The target is a DUF3617 family protein from Pseudomonadota.

Target sequence: MSGHRGFMRKLTFRNVMVAGAAMLLAGPLTGYGQNSASADTTVEALPLKRGYYVRSGTPCNRASRADVFSLVTRKGMNLNCTFKKIEKTGATTYRVTQECSSSGAAWGRPDEIETSTDTYEIPNETSYNVTYDGGYQASARYCAQSSMSPEYRSNDISDLIK

Starting minibinder: SSLYMYFKQQIYQFRYDFQILKKSGASKEDLEELEKEIEEAKELYKKVKLSEEDRKKIEEELKEVEEMIKKN

All structures and binding outcomes here are computer predictions, not measurements.

## Position 5

The binder's M5, in helix 1, lies against target strand residues C100, S101, S102, E112 and E114. What does M5H do? Predicted binding is reduced, and the model cannot place the mutant reliably. A rigid, polar ring probably fits this surface less well than flexible methionine.

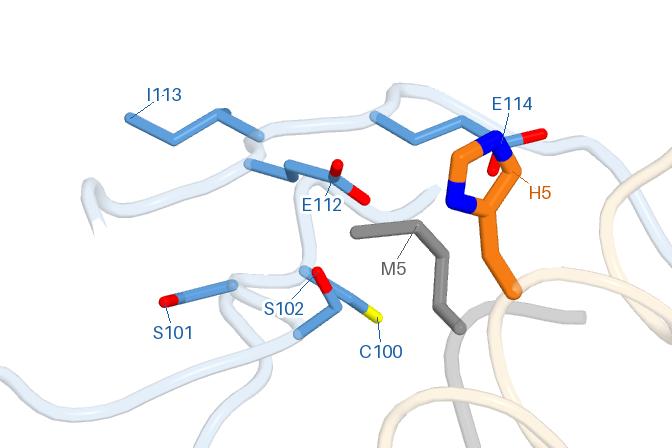
M5H by target C100, S102 and E114, with the old side chain gray, the new one orange and target residues blue. The close-ups each come from a single predicted structure, whose polar contacts are dashed; the text follows the consensus of the predictions, so the two can differ.

## Position 44

The binder's L44, in helix 2, only grazes target Y136. Does L44M matter? Predicted binding is essentially unchanged, though the pose is uncertain. One greasy side chain may substitute for another here, but the working design keeps leucine.

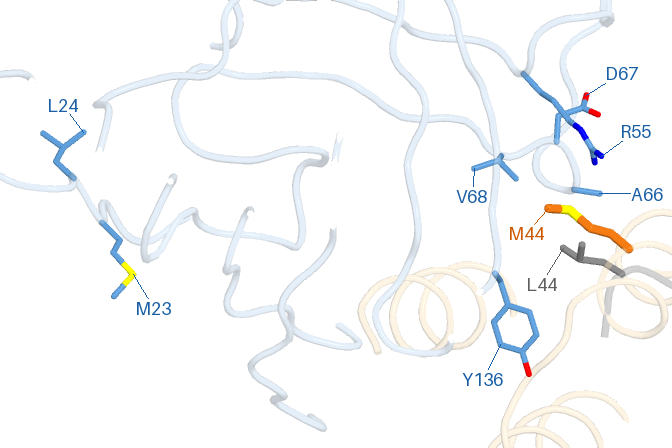
L44M near target R55, A66 and Y136.

## Positions 48 and 64

Binder loop residue V48 rests on target Y136, and the binder's E64, in helix 3, forms a salt bridge with target R109. How do V48N and E64K fare together? The mutant underperforms in silico, with no dependable pose. Either a lost hydrophobic contact or the reversed charge could be responsible.

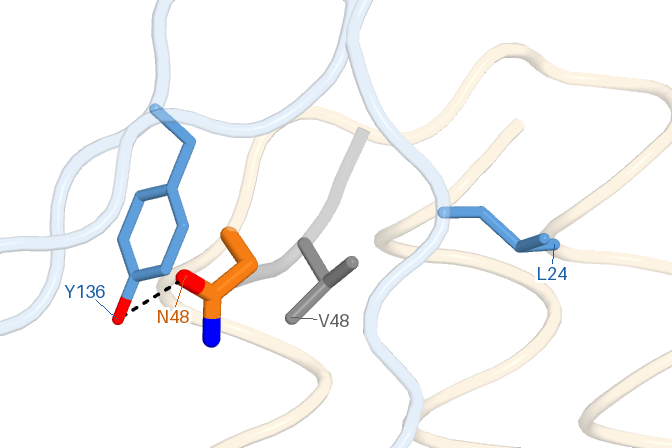
V48N beside target L24 and Y136.

## Position 10

The binder's Q10, in helix 1, brushes target A66. What follows from Q10L? The mutation is predicted to be advantageous and enters the working design. Leucine packs against target R65 and A66, probably suiting alanine's methyl group and arginine's hydrocarbon stem better than an amide does. Binder Y6 also gains hydrogen bonds to their backbone, while binder Y16 loses its bond to target R14.

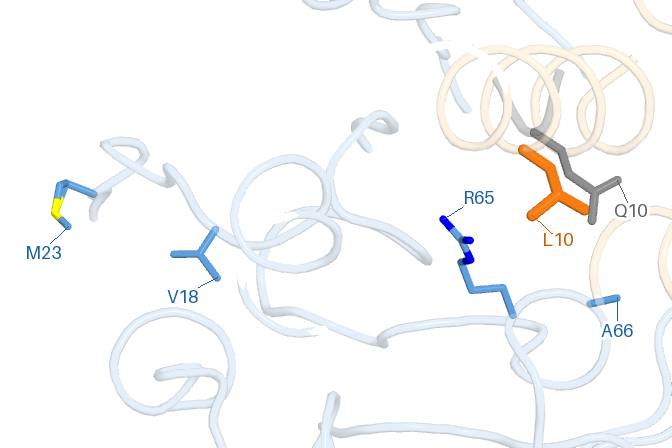
Q10L beside target R65 and A66.

## Positions 44 and 48

The binder's L44 now lightly touches target R55, A66, F69 and Y136, while its V48 leans on Y136. What about L44G with V48L? Predicted binding is reduced, and the pose is unresolved. Glycine may loosen helix 2, or leucine may crowd the tyrosine; this mutant cannot separate the two.

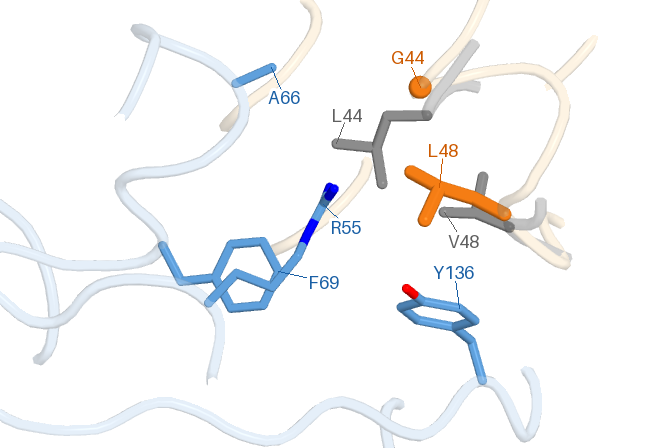
L44G and V48L near target F69 and Y136.

## Position 61

The binder's E61, in helix 3, pairs with R109 on a target loop. How does E61K affect the complex? It is predicted to be severely damaging, and no trustworthy pose emerges. Lysine presumably turns attraction to the arginine into repulsion.

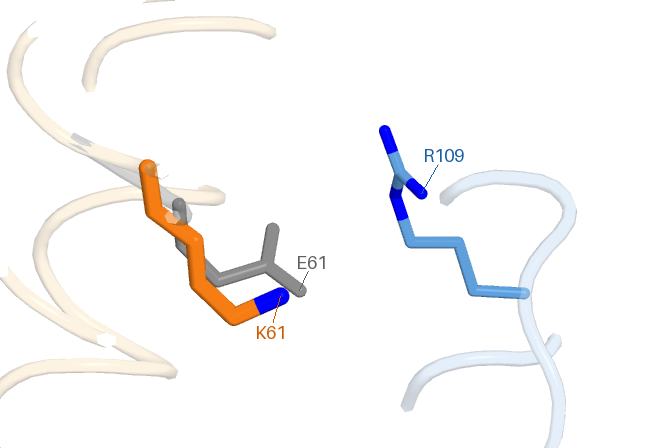
E61K beside target R109.

## Position 16

The binder's Y16, in helix 1, packs against target W107. What happens with Y16L? It is predicted to be tolerated, without a gain, so tyrosine stays. The binder shifts, leucine meets target N15, and binder R15 settles against W107. Such rearrangements may offset the missing ring.

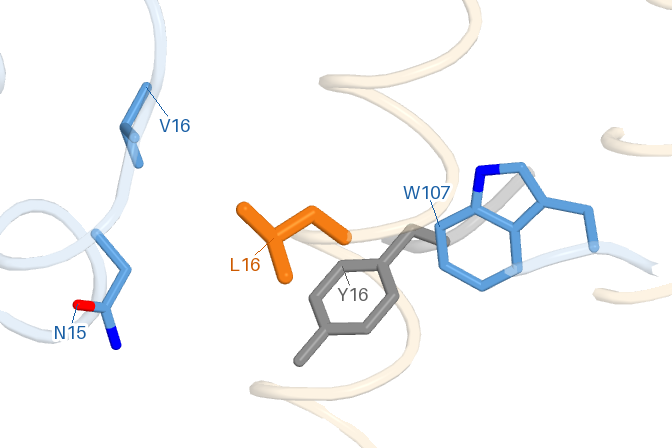
Y16L near target N15, V16 and W107.

## Position 15

The binder's R15, in helix 1, sits close to the similarly positive target R109. Does R15K make a difference? Predicted binding is about unchanged, and arginine is retained. Lysine makes no lasting target contact and keeps the positive charge, so perhaps little is gained or lost.

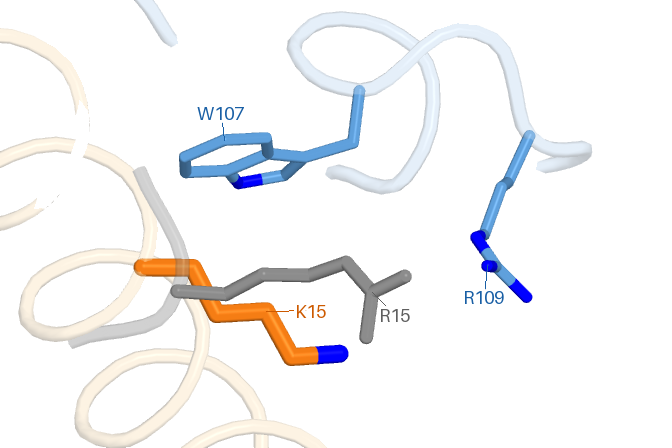
R15K near target W107 and R109.

## Positions 13 and 47

The binder's Q13 hydrogen-bonds to and packs against target R65, while its K47, in helix 2, lies near the positive target R55. What comes of Q13V with K47W? The pair underperforms in silico and cannot be placed with confidence. Valine cannot make glutamine's hydrogen bond, but the bulky tryptophan could equally be the cause.

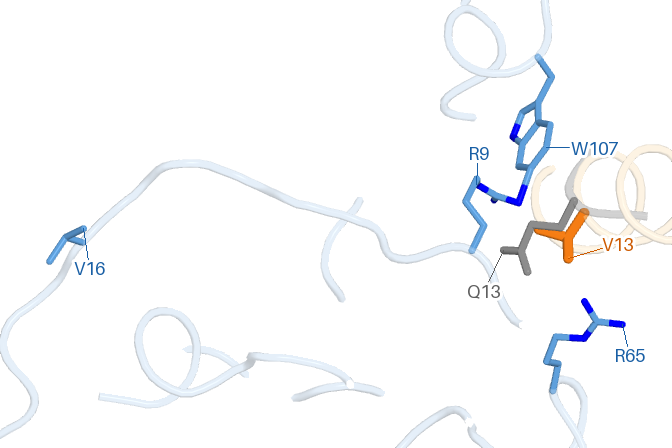
Q13V near target R65 and W107.

## Positions 5 and 6

The binder's M5 covers target C100, S102 and E112 through E114, and its Y6 hydrogen-bonds to the backbone of target R65 and A66. How do M5Y and Y6V perform? Predicted binding is greatly reduced, leaving the pose in doubt. A ring at 5 may again fit poorly, and valine at 6 lacks the bonding hydroxyl, but their shares are unknown.

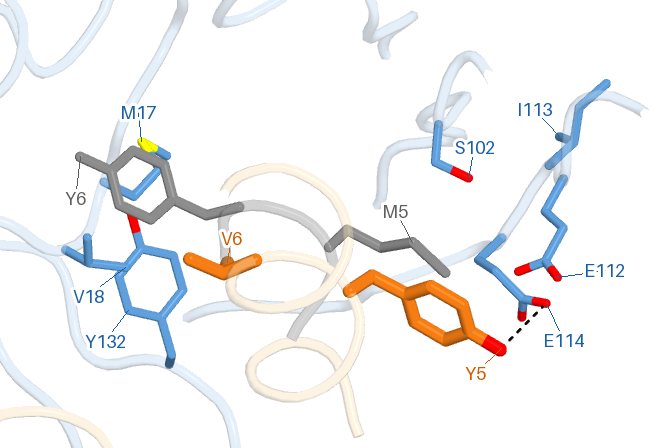
M5Y and Y6V near target S102, E114 and Y132.

## Position 3

The binder's L3, early in helix 1, nestles against target Y132 and Y136. What is the effect of L3W? The mutant underperforms badly in silico, without a credible pose. Although aromatic rings can stack, tryptophan is probably too large for this spot.

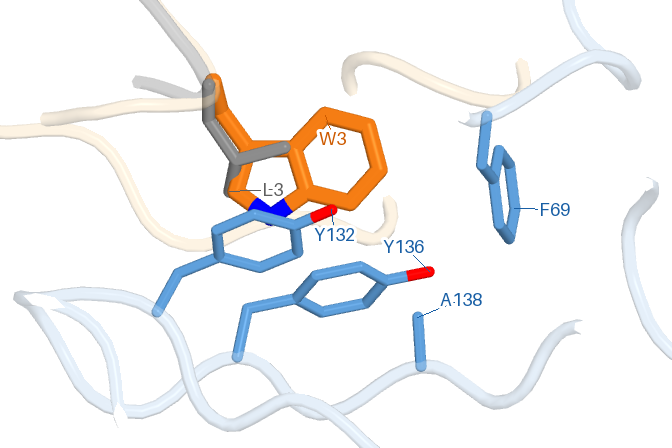
L3W laid onto the earlier design's pose, by target Y132 and Y136.

## Position 10 again

The binder's L10 sits on target R65 and A66. Where does L10A lead? It is predicted to be damaging, and the placement becomes uncertain. Since leucine also beats glutamine, this site seems to reward a nonpolar side chain with enough reach.

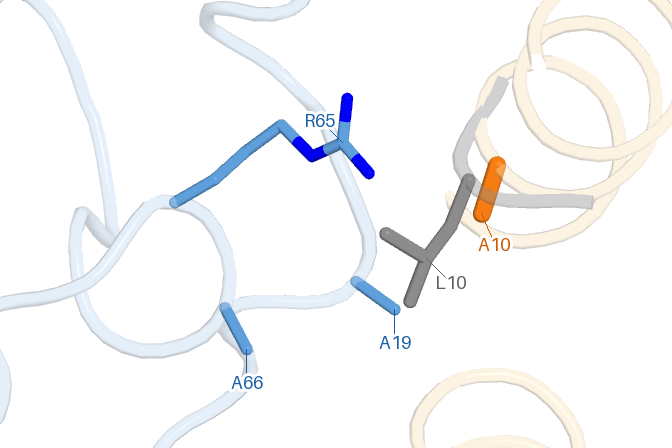
L10A beside target R65 and A66.

## Positions 8 and 34

The binder's K8 touches target S102 and forms a salt bridge with E112, while its L34, in helix 2, skims target R65. What do K8P and L34F do? Predicted binding is sharply reduced, with no settled pose. Proline removes the charge and likely distorts helix 1, though phenylalanine may contribute too.

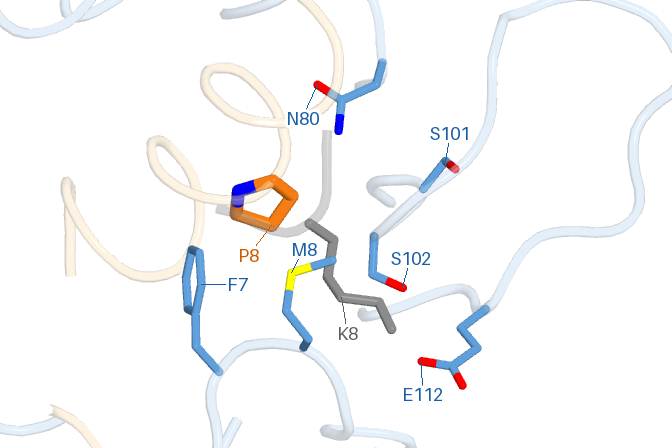
K8P near target S102 and E112.

## Position 61 again

The binder's E61 still bridges to target R109. How does E61R compare with the working design? It underperforms in silico. The binder shifts, and the new arginine lies against target W107 but close to R109's positive charge. That packing may explain why it costs less than lysine, yet both results point to an acid here.

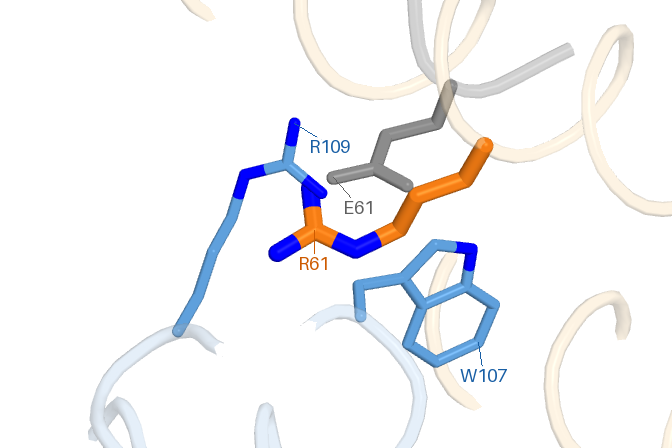
E61R beside target W107 and R109.

## Position 64

The binder's E64 also pairs with target R109. What does E64K do alone? It is predicted to be highly damaging, and the model finds no reliable arrangement. Charge reversal is the likely cause, and may also account for the earlier loss alongside V48N.

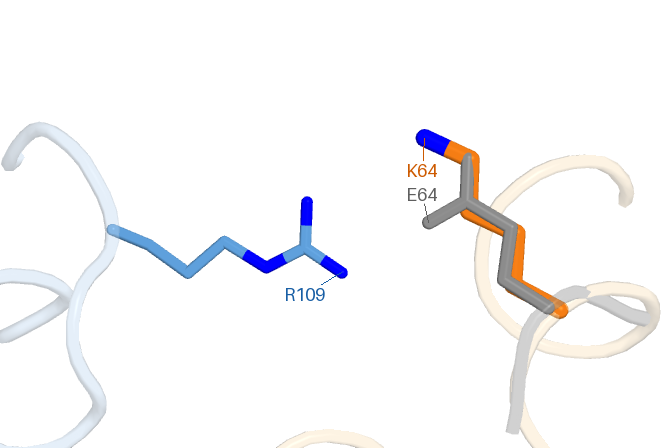
E64K beside target R109.

## Positions 14 and 44

The binder's F14, in helix 1, packs against target R65, and its L44 grazes the patch around target F69. What results from F14K with L44A? Predicted binding is reduced, and the pose is doubtful. Lysine may repel R65, or alanine may leave a gap; neither is tested alone.

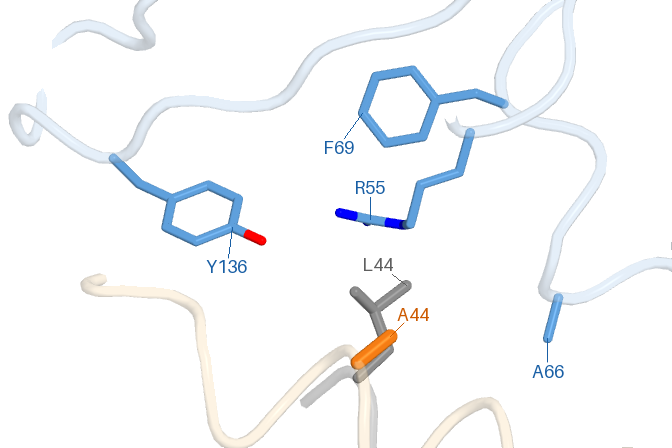
L44A near target R55, A66, F69 and Y136.

## Position 37

The binder's E37, in helix 2, makes a salt bridge with target R65. How does E37A fare? It is predicted to be damaging. Alanine keeps no consistent target contact, and binder L10 loses its packing on R65, suggesting that glutamate helps hold the arginine in place.

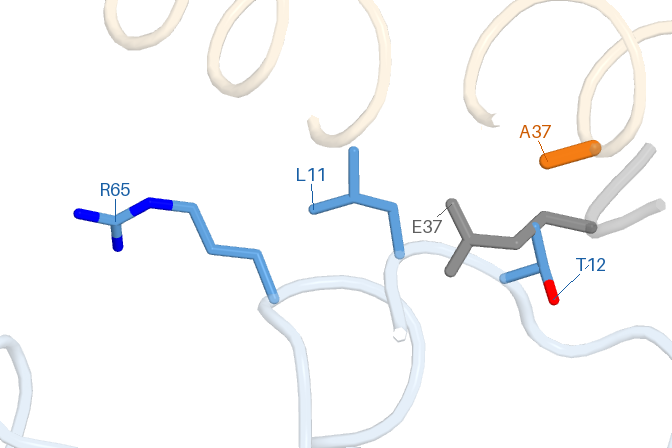
E37A near target L11, T12 and R65.

## Position 9

The binder's Q9, in helix 1, touches target N80 and hydrogen-bonds to S103 and the backbone of S101. What does shortening it with Q9N do? Predicted binding is greatly improved, and the mutant becomes the working design. Asparagine keeps the S101 bond and packs against S102, while binder K57 gains a salt bridge to target E112. The shorter amide may seat the helix better, though the contacts hardly explain so large a gain.

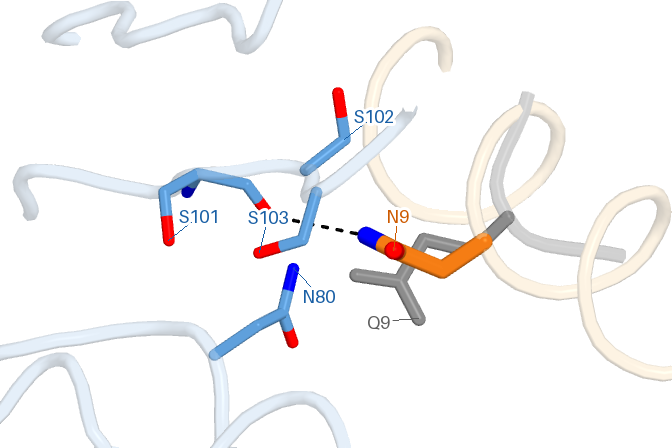
Q9N among target N80, S101, S102 and S103.

## Positions 36 and 47

In helix 2, the binder's K36 just reaches target R5, and its K47 lies near target R55. What happens with K36W and K47E together? The mutant outperforms the working design in silico, and both mutations are kept. Tryptophan packs against target R5 and S64, while glutamate forms a salt bridge with R55 and hydrogen-bonds to and packs on Y136. The salt bridges of binder E37 and K57 are lost. Each mutation removes a positive charge near an arginine, so either or both could supply the gain.

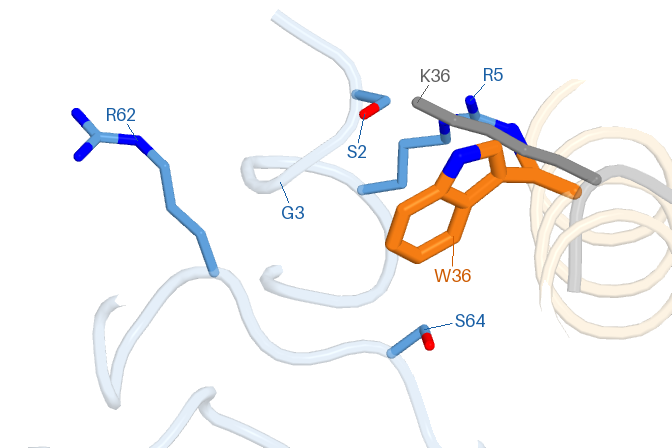
K36W near target R5, R62 and S64.

## What the predictions favor

The best design carries Q9N, Q10L, K36W and K47E, and far outperforms the start in silico, with a confidently modelled interface.

Final minibinder: SSLYMYFKNLIYQFRYDFQILKKSGASKEDLEELEWEIEEAKELYKEVKLSEEDRKKIEEELKEVEEMIKKN

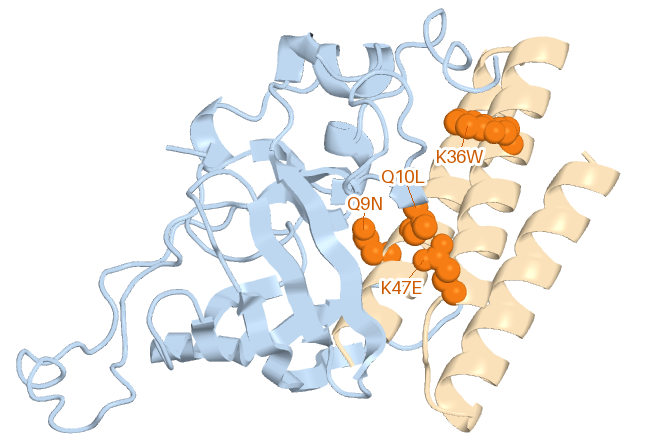
The final complex, with the target pale blue, the binder pale orange and the mutated side chains as orange spheres.

Binder helix 1 carries much of the interface. The predictions favor leucine at 3 against target Y132 and Y136, flexible methionine at 5 on the strands, a short amide at 9, and leucine at 10 against target R65 and A66. Binder Y6 bonds to the target backbone and K8 pairs with target E112, although neither is mutated alone. Binder positions 15, 16 and 44 accept the substitutions R15K, Y16L and L44M.

Around that helix, the target's arginines appear to want acidic partners: binder E61 and E64 for R109, and probably E47 for R55. Glutamate is also preferred to alanine at binder position 37, beside target R65. Binder W36 adds packing, with its benefit seen only together with E47.

The predictions argue against positive charges at binder positions 61 and 64, rings at 3 and 5, alanine at 10 and, less certainly, proline within helix 1.